# A two-helix binder against an Anaerotignum metallopeptidase family protein

## The surface being covered

The target is a metallopeptidase family protein from an unclassified Anaerotignum, and the stretch shown here may be only one domain of it. The binder covers a surface built from several pieces. One is a short helical stretch from Glu17 to Phe22, with Pro19, Val21 and Phe22 offering greasy contact. Another is the long helix from Arg82 to Cys103, which mixes charge (Glu86, Asp89, Arg92, Glu94) with nonpolar side chains (Phe95, Val99, Met102). The loop and strand from Pro47 to Tyr54 and the segment from Lys73 to Phe78 complete the site. The long helix carries the His-Glu-X-X-His pattern typical of zinc metallopeptidases.

Target sequence: MISMEEFEILADQVANEIPSVFYNGLNGGIRLKEEERLHPLSREKAPVYILGLYIKDEFLGCRIELYYGSFAKVCRNFVKERMIKEIRDVLRHEFQHHVEIMCGNIDLILEDEKELKKIEKRRRRNM

The binder is a 64-residue minibinder: a short lead-in, a first helix, a connecting loop and a long second helix. At the outset, its first helix lays Met11, Trp12 and Leu15 against the target's long helix and Phe22. Its loop places Arg21, Arg23 and Arg25 near target acids and pairs its backbone with the target's Tyr49 and Leu51. Its second helix sets Glu44 and Glu48 against the target's Arg92.

Starting binder sequence: NELTPEMARAMWEVLRRLSPRGRARTQEDAILAEEEDAEFAEEEAALEEEMHRIAESIEEALAQ

Computed backbone of the complex, before any changes:
């Protein structure tokens, strides 16, 4: 299992892969938390870990959090390359939420709703 | 310095295609993700190139 310090290095490398325009409005940045985070639907014999969250706060702004403790539980046997791919997938997912917020007015831009329905039909790739 | 809806939508589209899984994981989900990743490696590479092309186009437009 990689350490929190190694996780930080890998997460920084992955974060640098994401073009700067995607960071627009992400004023709280990407925060790495040592804790694990269980999903409310977790059961004792079937734990479900939250690896990342996108957080929009009225006063603190928008940020992404990654939970090393959750990665340590889900990915304990991952080699470095596999860990990088997992971090990349999680971070991209949280940026997807951030870009949805950037779009701000998707619900207010009615002409785009038809295109969103087409994208939702492709949800199999995002589940 | 403000993104247009078209710019944000292009960014959203490419990220959605690049990020097929949710934020919550079990160990079993991680195993399944490895199989899915292997199936989409070629498509993923093309989407990564598209992501960077979109970013460059937006940066050029914002610089004007």
């Amino acid at each position: 299992m990689i350490s929190m310090e190694e996780f930080e290095i890998l997460a920084d490398q992955v974060a640098n892969e994401i073009p700067s325009v995607f960071y627009n409005g992400l004023n709280g940045g990407i925060r790495l938390k040592e804790e694990e985070r269980l999903h409310p639907l977790s059961r004792e014999k079937a734990p479900v870990y939250i690896l990342g969250l996108y957080i929009k706060d009225e006063f603190l702004g928008c940020r992404i959090e990654l939970y090393y403790g959750s990665f340590a539980k889900v990915c304990r046997n991952f080699v470095k390359e596999r860990m990088i791919k997992e971090i990349r997938d999680v971070l991209r997912h949280e940026f997807q939420h951030h870009v949805e917020i950037m779009c701000g007015n998707i619900d207010l831009i009615l002409e785009d709703e038809k295109e969103l329905k087409k994208i939702e039909k492709r949800r199999r790739r995002n589940m | 310095n403000e993104l247009t809806p078209e710019m944000a939508r292009a960014m959203w589209e490419v990220l959605r295609r690049l990020s097929p899984r949710g934020r919550a994981r079990t160990q079993e989900d991680a195993i399944l993700a490895e199989e899915e990743d292997a199936e989409f490696a070629e498509e993923e590479a093309a989407l990564e190139e598209e992501m960077h092309r979109i970013a460059e186009s937006i940066e050029e437009a914002l610089a004007q």

None of this is measured: the structures are computed, and the effect of each mutation is inferred from how a structure prediction model scores the interface. Each round starts from the best design so far, the current lead.

## The loop and the first helix

The first round puts serine in place of Thr26, in the binder's connecting loop. The complex between the target and the Ser26 variant is predicted to bind about as tightly as the current lead, which stays as it is. Thr26 packs against the target's Val48. Ser26 only grazes Pro47, Val48 and Val74, and elsewhere Arg21 loses its salt bridge with the target's Glu86. The missing methyl group probably accounts for the thinner contact, but this spot seems to tolerate it.

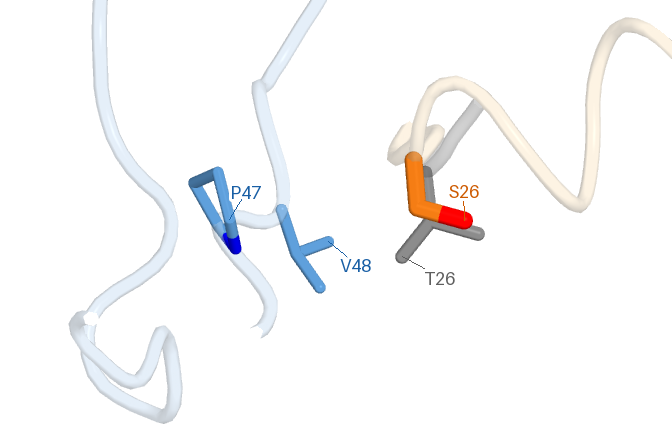
Close-up of serine in place of Thr26, with the old side chain gray, the new one orange, and the target's Pro47 and Val48 blue. Here and below, any dashes link polar atoms that lie close in one sampled model; a bond that most other predictions lack is treated as absent in the text.

The second round puts lysine in place of Met11, in the middle of the first helix. In the Lys11 variant, the interaction with the target is predicted to be greatly weakened, and the lead is kept. Met11 sits among the target's Val21, Phe22, Val99 and Met102. With Lys11 the model no longer settles on a reliable arrangement of the two chains, so its contacts cannot be read. A likely reason is that a positive charge is costly to bury among nonpolar side chains.

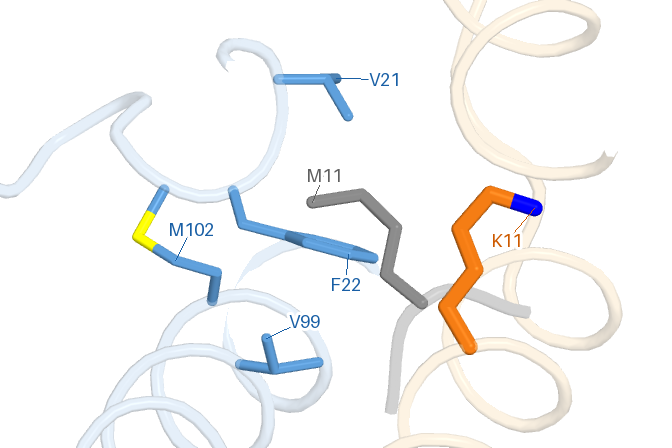
Close-up of lysine in place of Met11, beside the target's Val21, Phe22, Val99 and Met102.

The third round puts histidine in place of Arg9, also on the first helix. Grafting His9 onto the current lead is predicted to leave its grip on the target essentially unchanged, so the lead does not move. Arg9 makes only glancing contact with the target's Cys103 and Asp112, and His9 keeps only the brush with Cys103. With so little at stake on either side of the swap, a flat result is unsurprising.

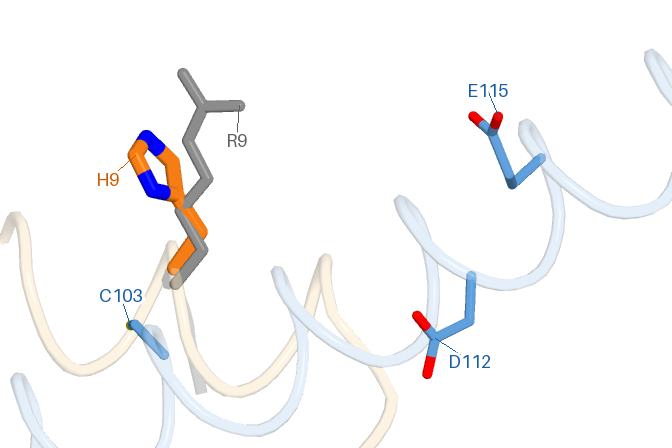
Close-up of histidine in place of Arg9, near the target's Cys103, Asp112 and Glu115.

## Along the second helix

The fourth round puts arginine in place of Gln27, near the start of the second helix. The complex between the target and the Arg27 variant is predicted to bind clearly more tightly than the current lead, and Arg27 is carried forward. The Gln27 side chain hydrogen-bonds to the backbone of the target's Lys73 and packs on Val74. Arg27 instead hydrogen-bonds to the backbone of Val74 and Arg76 and packs on both residues. Ile31 also gains a contact with Phe78, while Ala8 loses one with Cys103. The longer side chain's reach plausibly outweighs its closeness to the like-charged Arg76.

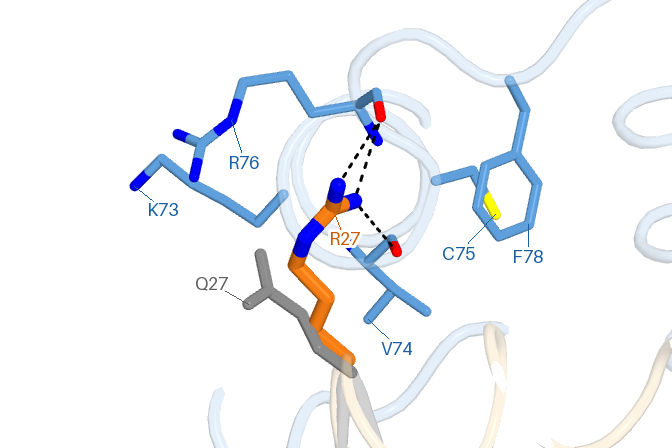
Close-up of arginine in place of Gln27, against the target's Lys73, Val74, Cys75, Arg76 and Phe78.

The fifth round puts glutamate in place of Asp29, two residues along. In the Glu29 variant, the interaction with the target is predicted to be clearly strengthened, and Glu29 joins the lead. Asp29 has no steady partner on the target, whereas Glu29 forms a salt bridge with Arg122, near the end of the target chain. The same acid on a longer side chain may be what lets it reach. Other contacts move too: Leu3 now packs on Met102, Ala8 on Cys103 and Ala24 on Ile50, while Arg9 gives up a salt bridge with Asp107 and Pro5 a contact with Ile106.

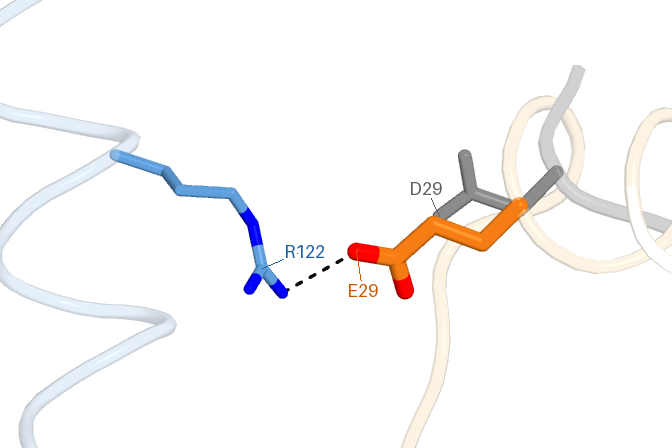
Close-up of glutamate in place of Asp29, with the target's Arg122.

The sixth round puts isoleucine in place of Met51, farther down the second helix. Grafting Ile51 onto the current lead is predicted to loosen its grip on the target, so Met51 stays. Met51 packs on both Pro19 and Phe22 of the target, while Ile51 holds on to Phe22 alone. Both side chains are nonpolar, so the likelier cause is shape: the shorter, branched isoleucine seems unable to serve both neighbors.

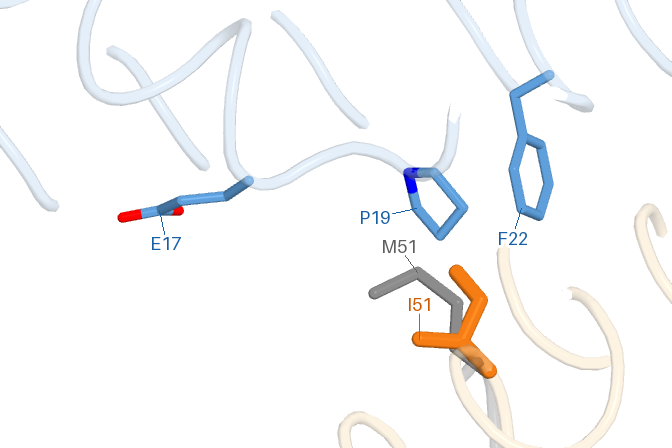
Close-up of isoleucine in place of Met51, near the target's Glu17, Pro19 and Phe22.

The seventh round puts glutamate in place of Ala46, on the same helix. The complex between the target and the Glu46 variant is predicted to bind about as tightly as the current lead, which is retained. Neither Ala46 nor Glu46 has a steady contact with the target. Small changes appear elsewhere, with Arg25 gaining a salt bridge to the target's Asp89, and Asp37 and Glu44 no longer crowding that same acid. Position 46 most likely lies outside the working interface.

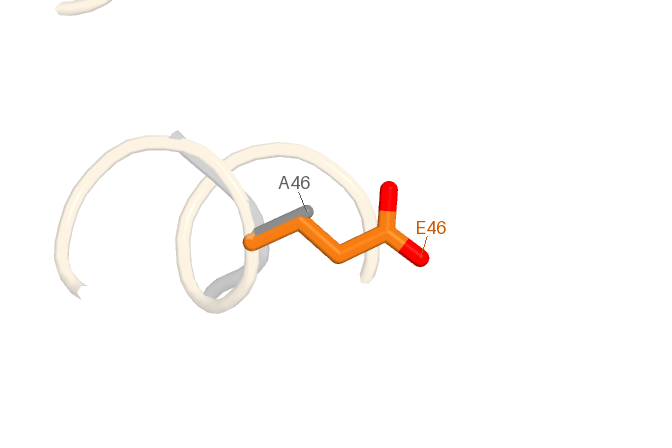
Close-up of glutamate in place of Ala46, where no target residue is close enough to be drawn.

## Both helices and the loop between them

The eighth round makes four mutations together: leucine in place of Val14, isoleucine in place of Arg27, tyrosine in place of Glu44 and serine in place of Glu59. In this variant, the interaction with the target is predicted to be preserved, with no real gain, so the lead stands. Leu14 loses Val14's slight touch on Phe22. Ile27 gives up the hydrogen bonds to the target's backbone and packs on Tyr49 and Lys73. Tyr44 drops Glu44's salt bridges with Lys85 and Arg92, and Ser59 loses Glu59's hydrogen bond to Ser20. The contacts do not explain why so many losses cost so little, and with four changes at once no one of them can be judged.

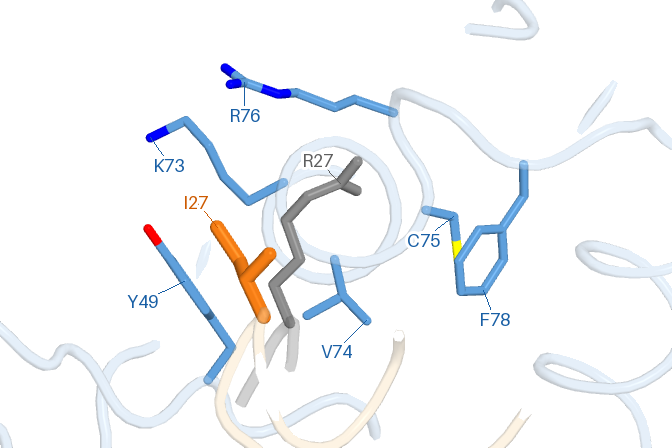
Close-up of isoleucine in place of Arg27, one of the four mutations, near the target's Tyr49, Lys73, Val74, Cys75, Arg76 and Phe78.

The ninth round returns to the connecting loop, with valine in place of Thr26. Grafting Val26 onto the current lead is predicted to loosen its grip on the target severely, and Thr26 is kept. Val26 still packs on the target's Val48, as Thr26 does. The losses lie nearby: Arg27 no longer hydrogen-bonds to the backbone of Val74 and Arg76, and Ala24 leaves Ile50. Valine is close to threonine in size but has no hydroxyl, so this spot may need a polar side chain, in keeping with serine's easy acceptance there. The contacts alone do not account for so large a drop.

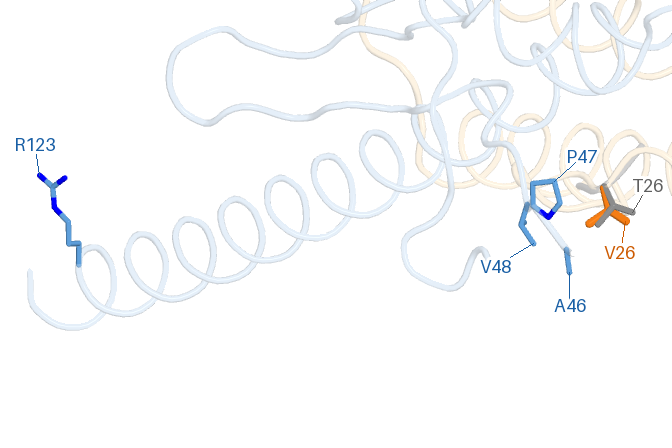
Close-up of valine in place of Thr26, near the target's Ala46, Pro47, Val48 and Arg123.

The tenth round combines isoleucine in place of Leu3, arginine in place of Ala10, serine in place of Thr26 and leucine in place of Glu39. The complex between the target and this variant is predicted to bind clearly more tightly than the current lead, and all four mutations are carried forward. Leu3 packs on the target's Met102, and Ile3 adds Asn24 to that contact. Ser26 again only skims Pro47, Val48 and Val74. Positions 10 and 39 have no steady target contact before or after, and Arg25 loses its packing on Val74. The extra contact at Ile3 is the visible gain, but the four changes are never separated, so the credit stays shared.

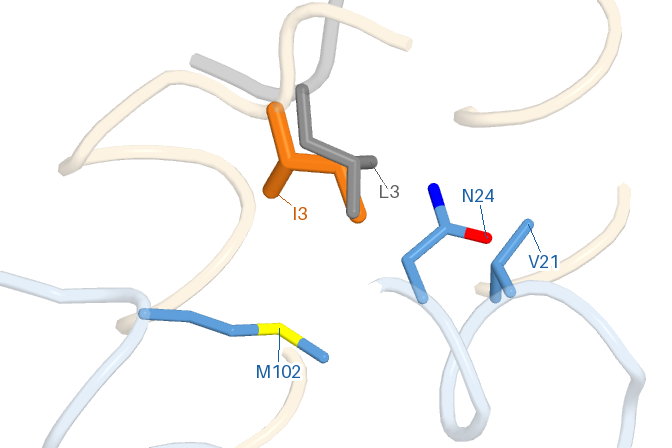
Close-up of isoleucine in place of Leu3, one of the four mutations, near the target's Val21, Asn24 and Met102.

The eleventh round combines arginine in place of Val14, serine in place of Arg23, glutamine in place of Arg27 and serine in place of Glu34. In this variant, the interaction with the target is predicted to be greatly weakened, and the lead is unchanged. Ser23 loses Arg23's salt bridge with the target's Glu94 and its hydrogen bond to His97, though it keeps the backbone pairing with Leu51. Gln27 packs on Val74 but lacks Arg27's hydrogen bonds. Ser34 hydrogen-bonds to Arg82, and Arg14 finds no steady partner. Lost polar contacts at 23 and 27 may contribute, but the blame cannot be divided from this round.

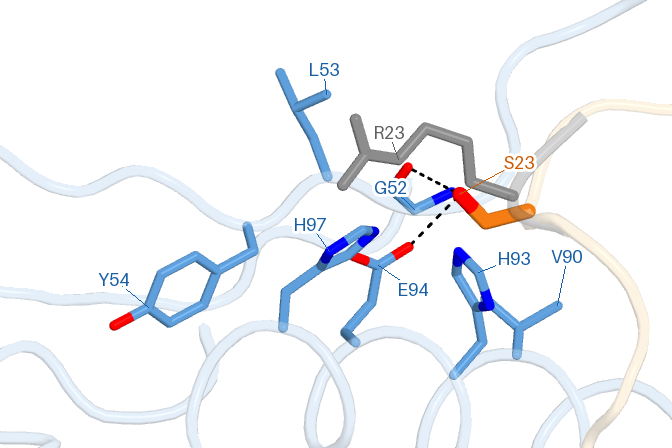
Close-up of serine in place of Arg23, one of the four mutations, near the target's Gly52, Leu53, Tyr54, Val90, His93, Glu94 and His97.

## Leu15 and its neighbors

The twelfth round puts phenylalanine in place of Leu15, on the first helix. Grafting Phe15 onto the current lead is predicted to loosen its grip on the target, so Leu15 remains. Leu15 packs on the target's Phe22, Arg92, Phe95 and Gln96. Phe15 trades Arg92 for Val99. Around it, Ile3 leaves Asn24, Ala8 leaves Met102 and Met11 leaves Val21. A plausible reading is that the bulkier ring fits its own site but disturbs the packing beside it.

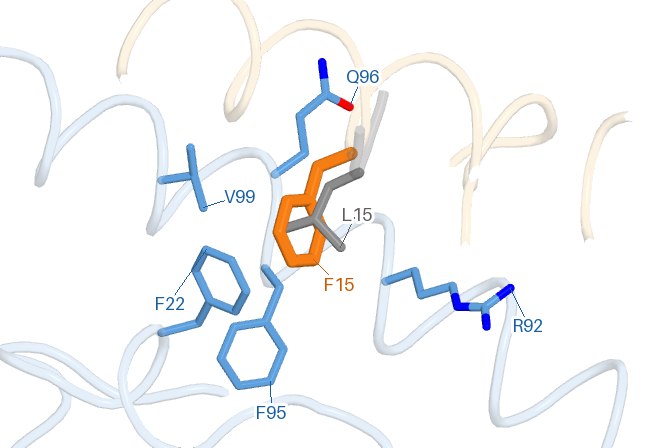
Close-up of phenylalanine in place of Leu15, against the target's Phe22, Arg92, Phe95, Gln96 and Val99.

The thirteenth round combines threonine in place of Val14, tyrosine in place of Leu18, leucine in place of Arg27 and leucine in place of Ala55. The complex between the target and this variant is predicted to bind far less tightly than the current lead, which is retained. In the lead, Leu18 packs on the target's Arg92, Ala55 on Pro19, and Arg27 holds the backbone of Val74 and Arg76. The model gives no dependable placement for the variant, so its new contacts cannot be interpreted. Larger side chains at 18 and 55 could crowd the interface, but nothing here isolates them.

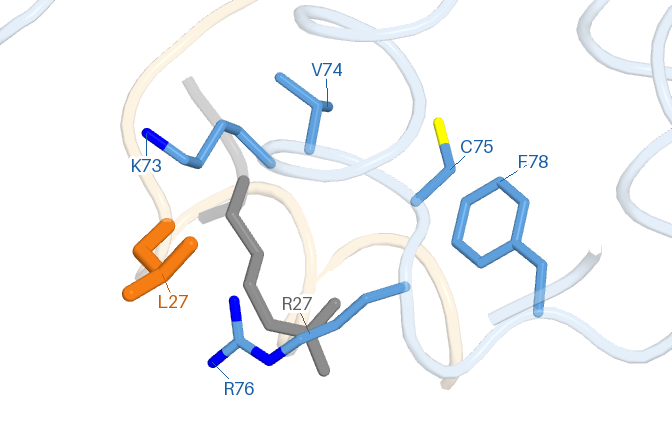
Close-up of leucine in place of Arg27, one of the four mutations, near the target's Lys73, Val74, Cys75, Arg76 and Phe78.

## The connecting loop and the end of helix two

The fourteenth round puts leucine in place of Ala24, in the connecting loop. In the Leu24 variant, the interaction with the target is predicted to be weakened, and Ala24 stays. Ala24 packs on the target's Ile50; Leu24 keeps that contact and adds His39. Yet Ser19 loses its side-chain hydrogen bond to the backbone of His93. The larger side chain may strain a closely fitted loop, though the contacts do not settle the matter.

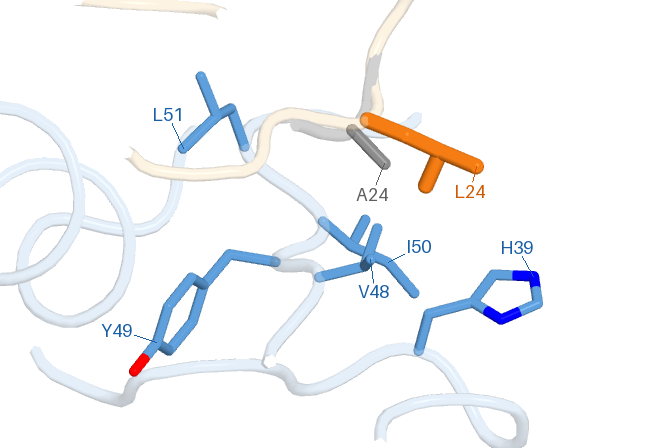
Close-up of leucine in place of Ala24, near the target's His39, Val48, Tyr49, Ile50 and Leu51.

The fifteenth round tests serine in place of Arg23 on its own. Grafting Ser23 onto the current lead is predicted to leave its grip on the target about the same, and Arg23 is kept. As before, Arg23's salt bridge with Glu94 and hydrogen bond to His97 disappear. Ser23 hydrogen-bonds to Glu94 and to the backbone of Gly52 instead, and the backbone pairing with Leu51 survives. These replacement polar contacts may offset the lost charge. This mutation alone therefore does not explain the steep loss seen when it came with three others.

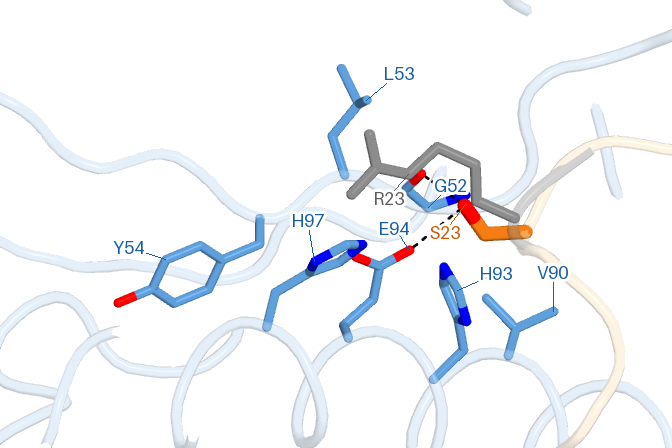
Close-up of serine alone in place of Arg23, near the target's Gly52, Leu53, Tyr54, Val90, His93, Glu94 and His97.

The sixteenth round combines histidine in place of Arg25, proline in place of Arg27, tryptophan in place of Glu28 and leucine in place of Glu48. The complex between the target and this variant is predicted to bind far less tightly than the current lead, so none of the four is adopted. His25 keeps the backbone pairing with Tyr49 but loses Arg25's salt bridge with Glu86. Pro27 loses the hydrogen bonds to the target's backbone, Leu48 loses the salt bridge with Arg92, and Trp28 touches nothing steadily. The whole binder also shifts on the surface. Losing several polar and charged contacts at once is a likely cause, with no way to rank them.

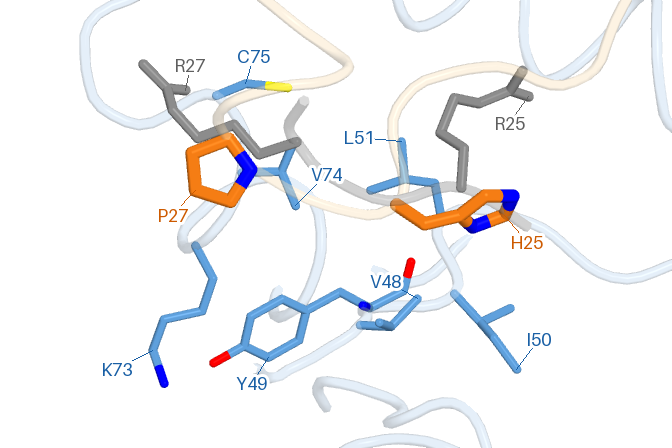
Close-up of histidine in place of Arg25 and proline in place of Arg27, near the target's Val48, Tyr49, Ile50, Leu51, Lys73, Val74 and Cys75.

The seventeenth round puts lysine in place of Glu59, toward the end of the second helix. In the Lys59 variant, the interaction with the target is predicted to be preserved, and Glu59 stays in the lead. Glu59 hydrogen-bonds to the target's Ser20 and packs on Val21. Lys59 keeps only the packing, and Ser19 loses its hydrogen bond to the backbone of His93. The contact with Val21 may be enough here, whatever the sign of the charge.

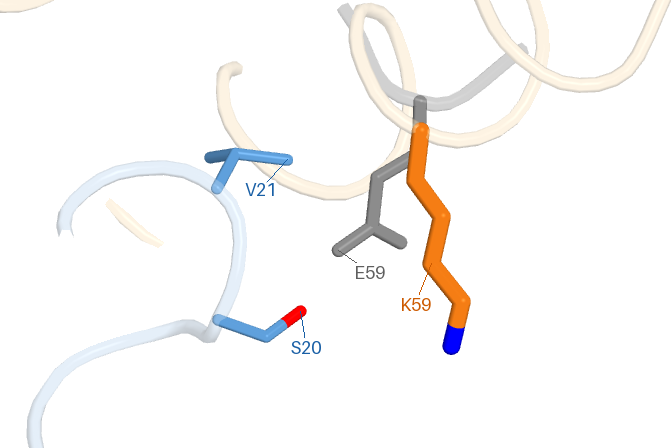
Close-up of lysine in place of Glu59, near the target's Ser20 and Val21.

## The resulting design

The best design overall is the lead set in the tenth round. It carries Ile3, Arg10, Ser26, Arg27, Glu29 and Leu39, and it is predicted to bind far more tightly than the starting binder. Whether it binds in reality is unknown.

Final binder sequence: NEITPEMARRMWEVLRRLSPRGRARSREEAILAEEEDALFAEEEAALEEEMHRIAESIEEALAQ

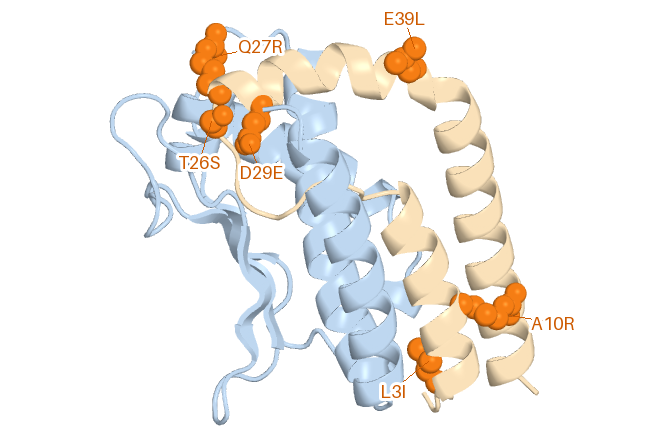
The whole final complex, with the target pale blue, the binder pale orange, and the side chains that differ from the start shown as orange spheres.

## What this surface asks of a binder

The predictions favor a nonpolar first helix against the target's Val21, Phe22, Val99 and Met102. Position 11 wants an uncharged, greasy side chain such as methionine, and lysine there is the clearest thing to avoid. Position 15 prefers leucine to the bulkier phenylalanine. On the second helix, position 51 favors methionine, which reaches both Pro19 and Phe22, over isoleucine.

In the connecting loop, position 24 favors small alanine over leucine. Position 26 accepts threonine or serine but not valine, so a small hydroxyl-bearing side chain is the safer choice. Position 23 is more forgiving: arginine and serine fare alike when swapped alone.

At position 27, arginine is favored over glutamine, apparently because it reaches the backbone of Val74 and Arg76. That preference is not absolute, since isoleucine is tolerated in one combination. Glutamate is favored over aspartate at position 29, but its salt bridge with Arg122 is not among the steady contacts of the final complex, so the reason remains tentative. Isoleucine at position 3 looks promising but was only tested in company.

Arg25 facing Glu86, and Glu48 facing Arg92, are sensible charge pairings to keep, although their replacements were only tried together. Positions 9, 46 and 59 appear tolerant of the changes tried, which makes them reasonable places to adjust other properties of the binder.